Nanobody variants against an IDEAL domain-containing protein

The target is an IDEAL domain-containing protein from Bacillaceae: MNSNFITLKSFEYELNCNCPERHPIYFSAGDILTIEEERRYVDGMGWYVLITINDEYNMFMFLEDIEHLRMKGTICAISDLDLRINYLRFKVNEALDTRDKEAFLIFSSELGKVMNLREGLVS

The starting nanobody, numbered sequentially along its chain, is: QLQLVESGGGLVQAGGSLRLSCTASGSTYRMGWFRQGPGKEREFVAVIYVLSGGTYYVDSVKGRFTISRDNAKNTLYLQMNSLKSEDTAVYYCAAATGFGYNFRYWGKGTRVTVSS

Predicted starting complex, target first:
């Protein structure tokens, strides 16, 4: 089953360490997140899910956090990446048709980044 | 920078109801209520995730307490019904603005006393 996500936009994730200092883990565009089967329930916060990052590192993330990252477009299921590219192409064409320079610059830049990430996955 | 202001605490008889409010000065990702009873550690009560609306409760309050949020007013509520003496505590509003375990913003608390 495909449980692989690719990071489209940088974000940080704070570990549960019971300390006064912040201990974020930083994610960059292109990072691959694989959702594993292992889960732990954390009272008051919900389900913690084991994630493998770039086939190298393991950590737990709250399931609610993963869903929010997905809903915001910060991460994308690799199986949905071609659909995302198709959407961005539509938005670029729409911006051209309406002569919306700001939208064109935003969507064409994002399209270029996502296509570059997609090509990196071909091997 | 994010400020949280609680209100609605007070004295109430067992079996009664009380509604707590907490107004946030800015955007939040996750908000919750915690409480600290006499001689006890601070404990989780309820949490709500802003985007999904997902809610989670400690077992001792399930079915009696309801967490909710008014997005337009940026205000968190805790409806407390069927109150018991063990619910006596200072109740704190807490918020997170990022992912992970990061309730970094806390109100000053509002006292709830449940008399028998």
């Amino acid at each position: 089953m495909n449980s692989n996500f690719i990071t489209l936009k940088s974000f940080e994730y704070e570990l549960n360490c019971n300390c006064p200092e912040r201990h974020p883990i930083y994610f960059s565009a292109g990072d691959i997140l694989t959702i594993e089967e292992e889960r732990r329930y954390v009272d008051g916060m919900g389900w913690y899910v084991l994630i493998t990052i770039n086939d190298e590192y393991n950590m737990f993330m709250f399931l609610e956090d993963i869903e929010h990252l997905r809903m915001k477009g910060t991460i994308c299921a690799i199986s949905d990446l071609d659909l995302r590219i198709n959407y961005l192409r539509f938005k670029v064409n729409e911006a051209l048709d309406t002569r919306d320079k700001e939208a064109f610059l935003i969507f064409s830049s994002e399209l270029g980044k996502v296509m570059n990430l997609r090509e990196g996955l071909v091997s | 920078q994010l400020q949280l202001v609680e209100s609605g605490g007070g004295l109430v008889q067992a079996g009664g109801s009380l509604r707590l409010s907490c107004t946030a000065s800015g955007s939040t990702y996750r908000m919750g209520w915690f409480r600290q009873g006499p001689g006890k550690e601070r404990e989780f009560v309820a949490v709500i995730y802003v985007l999904s609306g997902g809610t989670y409760y400690v077992d001792s309050v399930k079915g009696r307490f309801t967490i909710s949020r008014d997005n337009a007013k940026n205000t968190l509520y805790l409806q407390m019904n069927s109150l018991k003496s063990e619910d006596t505590a200072v109740y704190y509003c807490a918020a997170a603005t990022g992912f992970g375990y990061n309730f970094r913003y806390w109100g000053k608390g509002t006292r709830v006393t449940v008399s028998s």

Every structure and binding effect described here comes from calculation, not experiment.

The first design changes S to A at binder position 52, where serine hydrogen-bonds to target E64 and, through its backbone, to H68. Predicted affinity is about the same, so the start remains the baseline. Alanine only grazes both residues, suggesting that these bonds add little here.

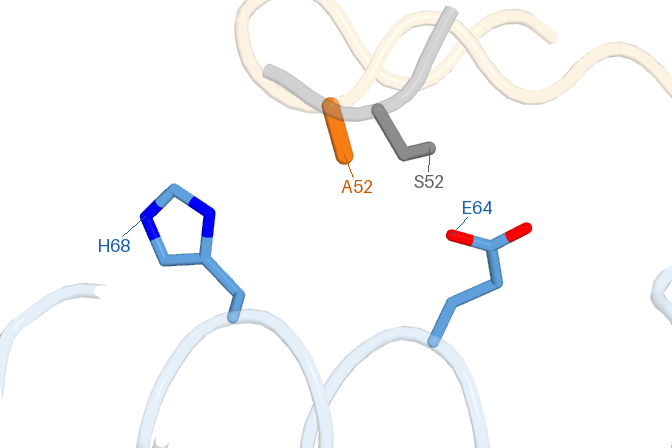
S to A at position 52 beside target E64 and H68, with the old side chain gray, the new one orange and target residues blue. Dashes in these pictures mark polar contacts in a single prediction; the discussion ignores those that don't recur across predictions.

Binder F99 lies against target Y13, D65 and L69 and shares a backbone hydrogen bond with E14. With F to L at position 99, the design outperforms the baseline in silico and replaces it. Leucine keeps these contacts and adds target H68, although a few contacts elsewhere disappear. Its smaller, flexible side chain may fit this partly hydrophobic site better.

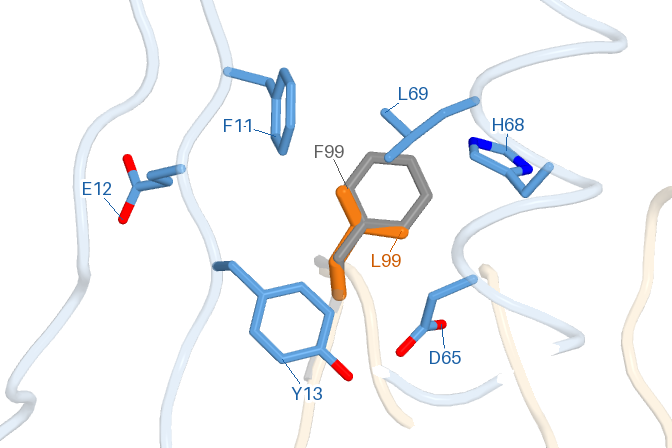
F to L at position 99, with target Y13, D65, H68 and L69.

Next comes L to V at position 51, where leucine touches target H68, M71 and K72. The modelled interaction is essentially unchanged, and leucine stays. Valine reaches only H68, but binder Y56 gains target Y41 and binder Y101 gains target V42 and M45, perhaps compensating.

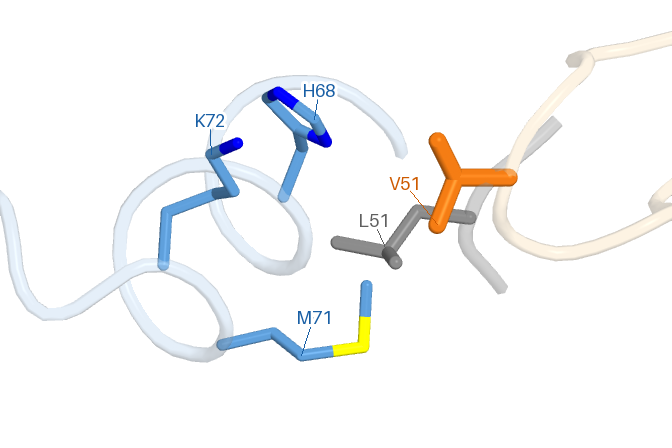
L to V at position 51, with target H68, M71 and K72.

L to V at position 99 shortens the side chain lying among target Y13, D65, H68 and L69. Predicted affinity is lower, and the change is dropped. Valine retains those neighbors but loses the backbone hydrogen bond to target E14, possibly because branching close to the backbone hinders the pairing.

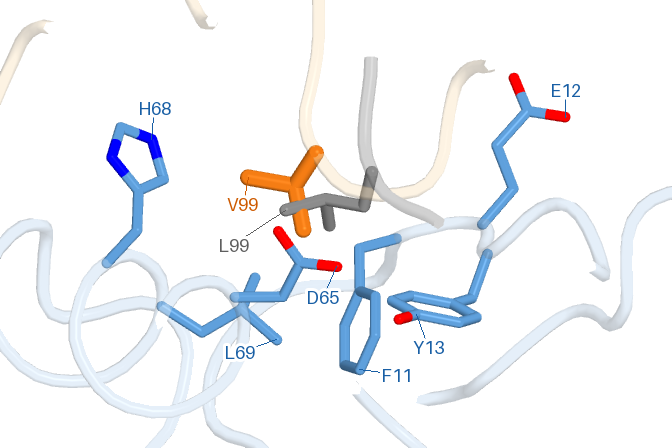
L to V at position 99, with target Y13, D65, H68 and L69.

L to N at position 99 puts an amide in place of the same leucine. The calculation strongly disfavors it, and leucine is kept. No reliable binding arrangement emerges, so contacts cannot explain the result, though burying a polar group here is plausibly costly.

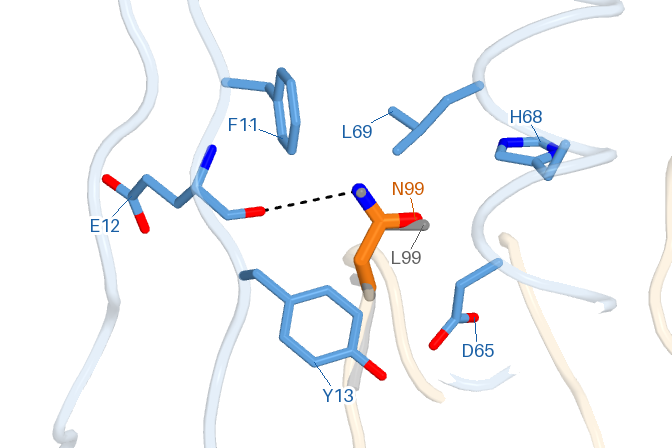
L to N at position 99, with target Y13, D65, H68 and L69.

One design combines R to P at position 30 with L to I at position 51. The arginine rests on target M45, and the leucine on target H68, M71 and K72. The pair is predicted to destabilize the complex greatly and is discarded. The binder cannot be placed with confidence. Proline may distort its loop, but the two changes are not separated.

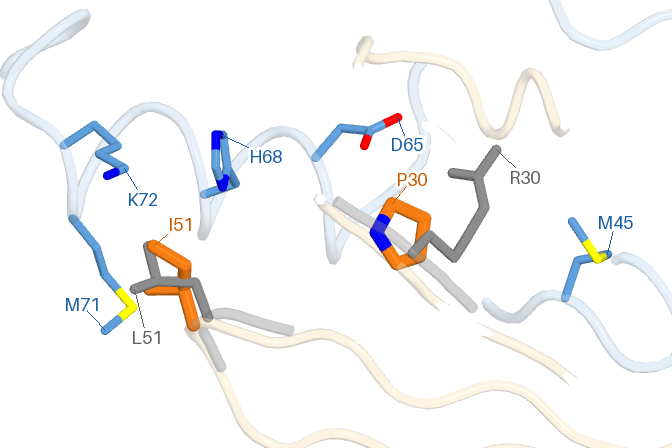
R to P at position 30 and L to I at position 51, with target M45, D65, H68, M71 and K72.

Binder G54 only brushes target E64. Changing G to P at position 54 leaves predicted affinity about level, and the baseline stands. Proline settles against E64, while binder S52 loses its hydrogen bond to that residue and binder L51 leaves target H68 and M71. Gains and losses may cancel.

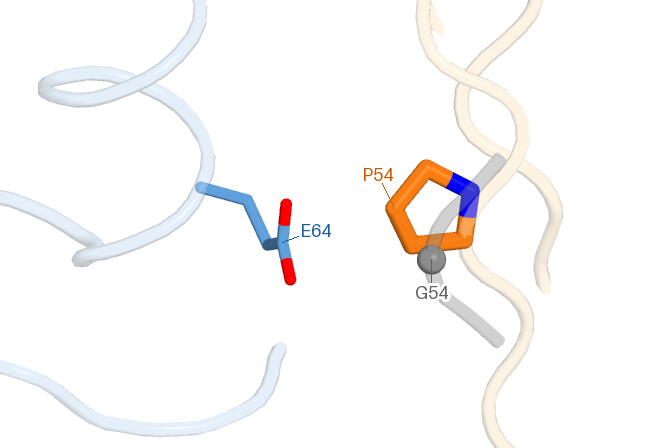
G to P at position 54, with target E64.

R to H at position 104 replaces an arginine that forms a salt bridge with target E14 and leans on target R22. The modelled interaction gets stronger, making this the baseline. Histidine hydrogen-bonds to E14 and still touches R22, and binder N102 also gains a hydrogen bond to E14. A mostly neutral ring may serve the glutamate without repelling the target's arginine.

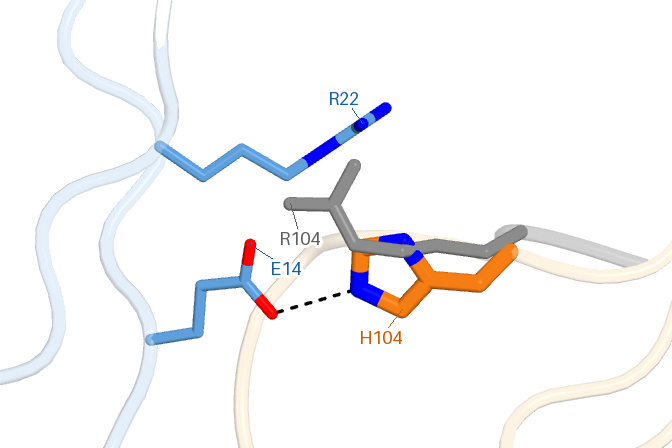
R to H at position 104, with target E14 and R22.

The backbone of binder G100 hydrogen-bonds to target D65. With G to S at position 100, the design underperforms in silico and is set aside. Serine bonds to target E14 instead, and binder N102 loses its own bond there. A side chain at this spot may shift the loop and compete for the glutamate.

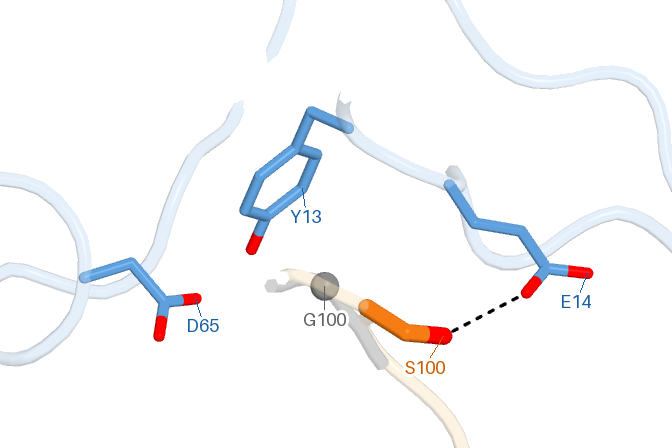
G to S at position 100, with target Y13, E14 and D65.

F to W at position 103 enlarges a ring that contacts target M45. The calculation shows no real preference, so phenylalanine stays. Tryptophan touches the same methionine and apparently finds no use for its extra surface.

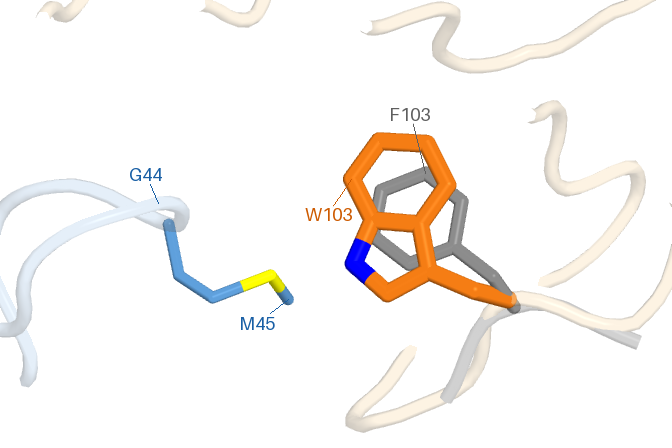
F to W at position 103, with target G44 and M45.

The next design pairs L to I at position 99 with G to T at position 100. Leucine occupies the site around target Y13 and L69 and pairs with the E14 backbone, while glycine bonds to target D65. Predicted affinity falls, and neither change is kept. Isoleucine adds target F11 but loses the backbone pairing, and threonine bonds to E14 instead of D65. Both echo the earlier valine and serine variants, so either could contribute.

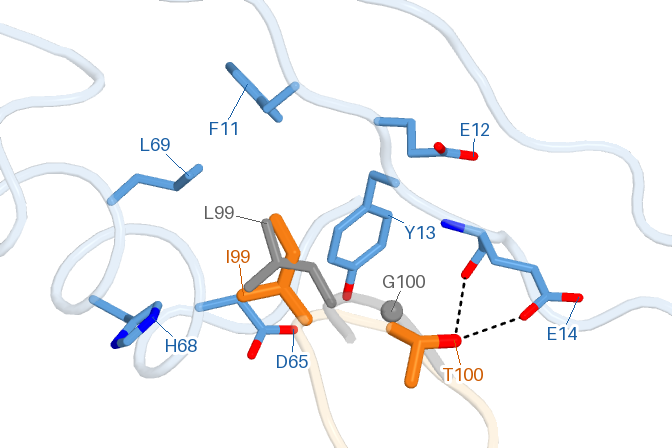
L to I at position 99 and G to T at position 100, with target F11, Y13, E14, D65, H68 and L69.

R to L at position 30 comes together with V to W at position 47. In this baseline the arginine just skims target D65, and the valine touches target M45. The modelled interaction gets much weaker, and the baseline holds. There is no dependable bound structure to interpret. Tryptophan might crowd the interface, but its effect is not isolated.

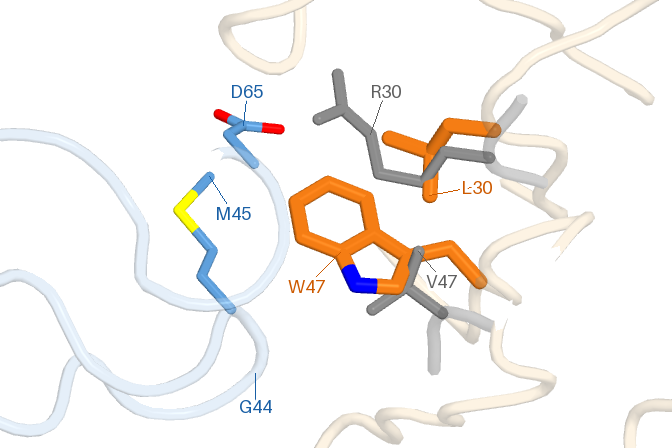
R to L at position 30 and V to W at position 47, with target G44, M45 and D65.

R to Y at position 30 alone replaces that arginine at the edge of target D65. It is disfavored by the calculation and is not kept. Tyrosine makes equally little contact, but binder Y101 trades its backbone pairing with target E14 for a backbone bond to N16. The cost may therefore be indirect.

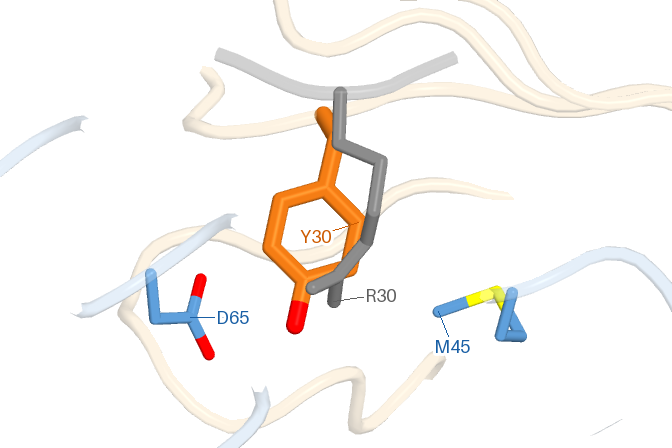
R to Y at position 30, with target M45 and D65.

Another design changes Y to H at position 29 and S to T at position 52. The tyrosine hydrogen-bonds to target D65 and lies against D65 and H68, while the serine bonds to target E64. Together the changes are predicted to stabilize the complex, and both enter the baseline. Histidine hydrogen-bonds to target D65 and H68, while threonine keeps the E64 bond and touches target E67, H68 and M71. Binder L51 also regains H68 and M71. Fuller coverage of this target helix probably helps, though neither change can be credited alone.

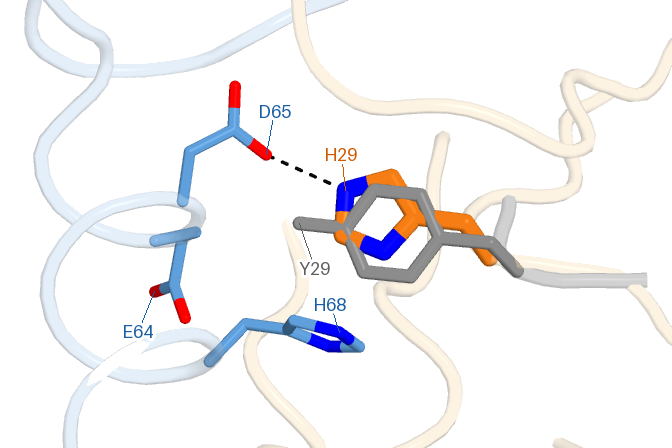
Y to H at position 29, with target E64, D65 and H68.

Binder Y56 contacts target Y41, G46 and E64, hydrogen-bonding to the last, and binder N102 bonds to target E14. With Y to L at position 56 and N to Y at position 102, predicted affinity is far lower, and both changes are dropped. Leucine reaches only target M45 and G46, the new tyrosine scarcely meets M45, and binder H104 loses its bond to E14. Losing hydrogen bonds to both glutamates is a likely cause.

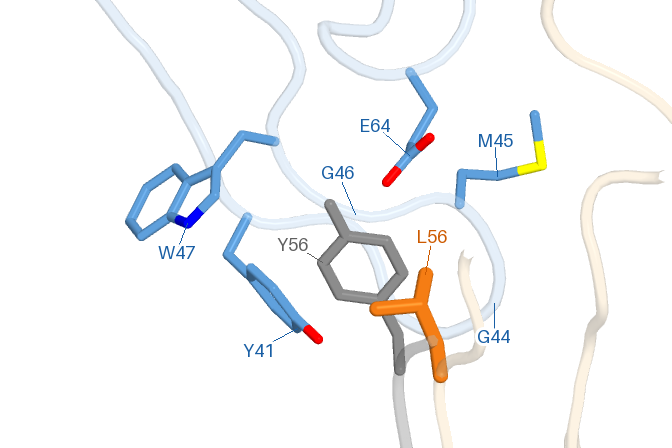
Y to L at position 56, with target Y41, M45, G46 and E64.

R to L at position 30 is now paired with Y to L at position 101. The arginine touches target M45, and the tyrosine pairs with the target E14 backbone while contacting N16, V42 and F62. The design underperforms in silico, leaving the baseline in place. Binder L30 has no consistent partner. Binder L101 touches target M45 and F62, but its backbone bonds to N16 instead of E14. That shift may matter, although either change could be responsible.

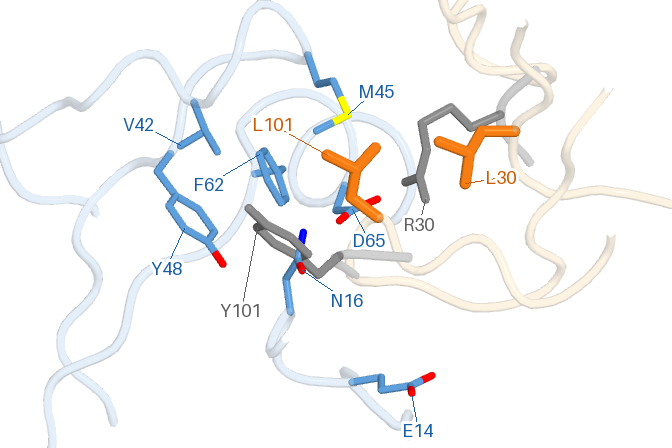
R to L at position 30 and Y to L at position 101, with target E14, N16, V42, M45, F62 and D65.

L to N at position 99 is tried on the current baseline, where leucine still meets target Y13, D65, H68 and L69. The modelled interaction gets far weaker, and leucine remains. Asparagine keeps target Y13, L69 and the E14 backbone pairing and bonds to the E12 backbone, but loses D65 and H68. Hydrogen bonds apparently cannot replace nonpolar packing here.

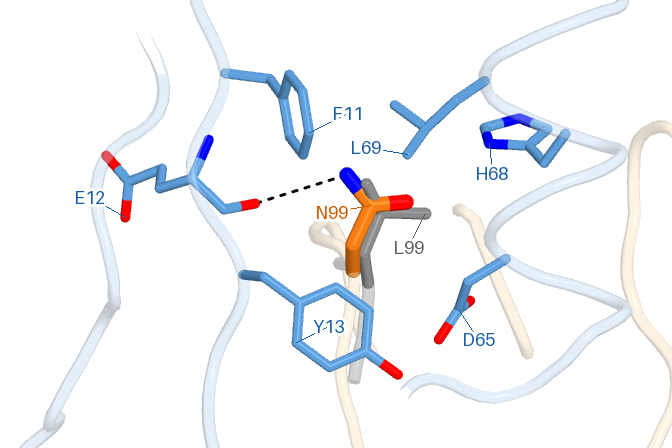
L to N at position 99, with target E12, Y13, D65, H68 and L69.

The best design overall carries Y to H at position 29, S to T at position 52, F to L at position 99 and R to H at position 104. Its predicted affinity is far higher than that of the start, and its interface is modelled with moderate confidence.

Its sequence is: QLQLVESGGGLVQAGGSLRLSCTASGSTHRMGWFRQGPGKEREFVAVIYVLTGGTYYVDSVKGRFTISRDNAKNTLYLQMNSLKSEDTAVYYCAAATGLGYNFHYWGKGTRVTVSS

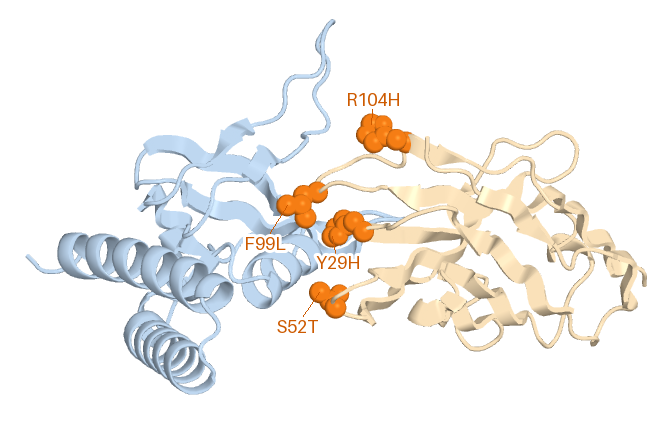
The final complex, with the target pale blue, the binder pale orange and side chains that differ from the start as orange spheres.

Against this target, the predictions favor a binder loop at positions 99 to 104 organized around target E14. Binder L99 and Y101 pair with its backbone, N102 and H104 offer it polar side chains, and G100 bonds to target D65. Leucine is the preferred residue tried at position 99, fitting among target Y13, H68 and L69. Along the target helix from E64 to K72, the predictions favor hydrogen-bonding side chains that also pack closely, as binder H29, T52 and Y56 do, although the evidence for these, and for Y101 and N102, comes from paired changes. Binder positions 51, 54 and 103 tolerate the single changes tried. The calculations argue against a polar or beta-branched residue at 99, a side chain at 100, replacing binder R30, and giving up the hydrogen bonds to target E14 and E64 together.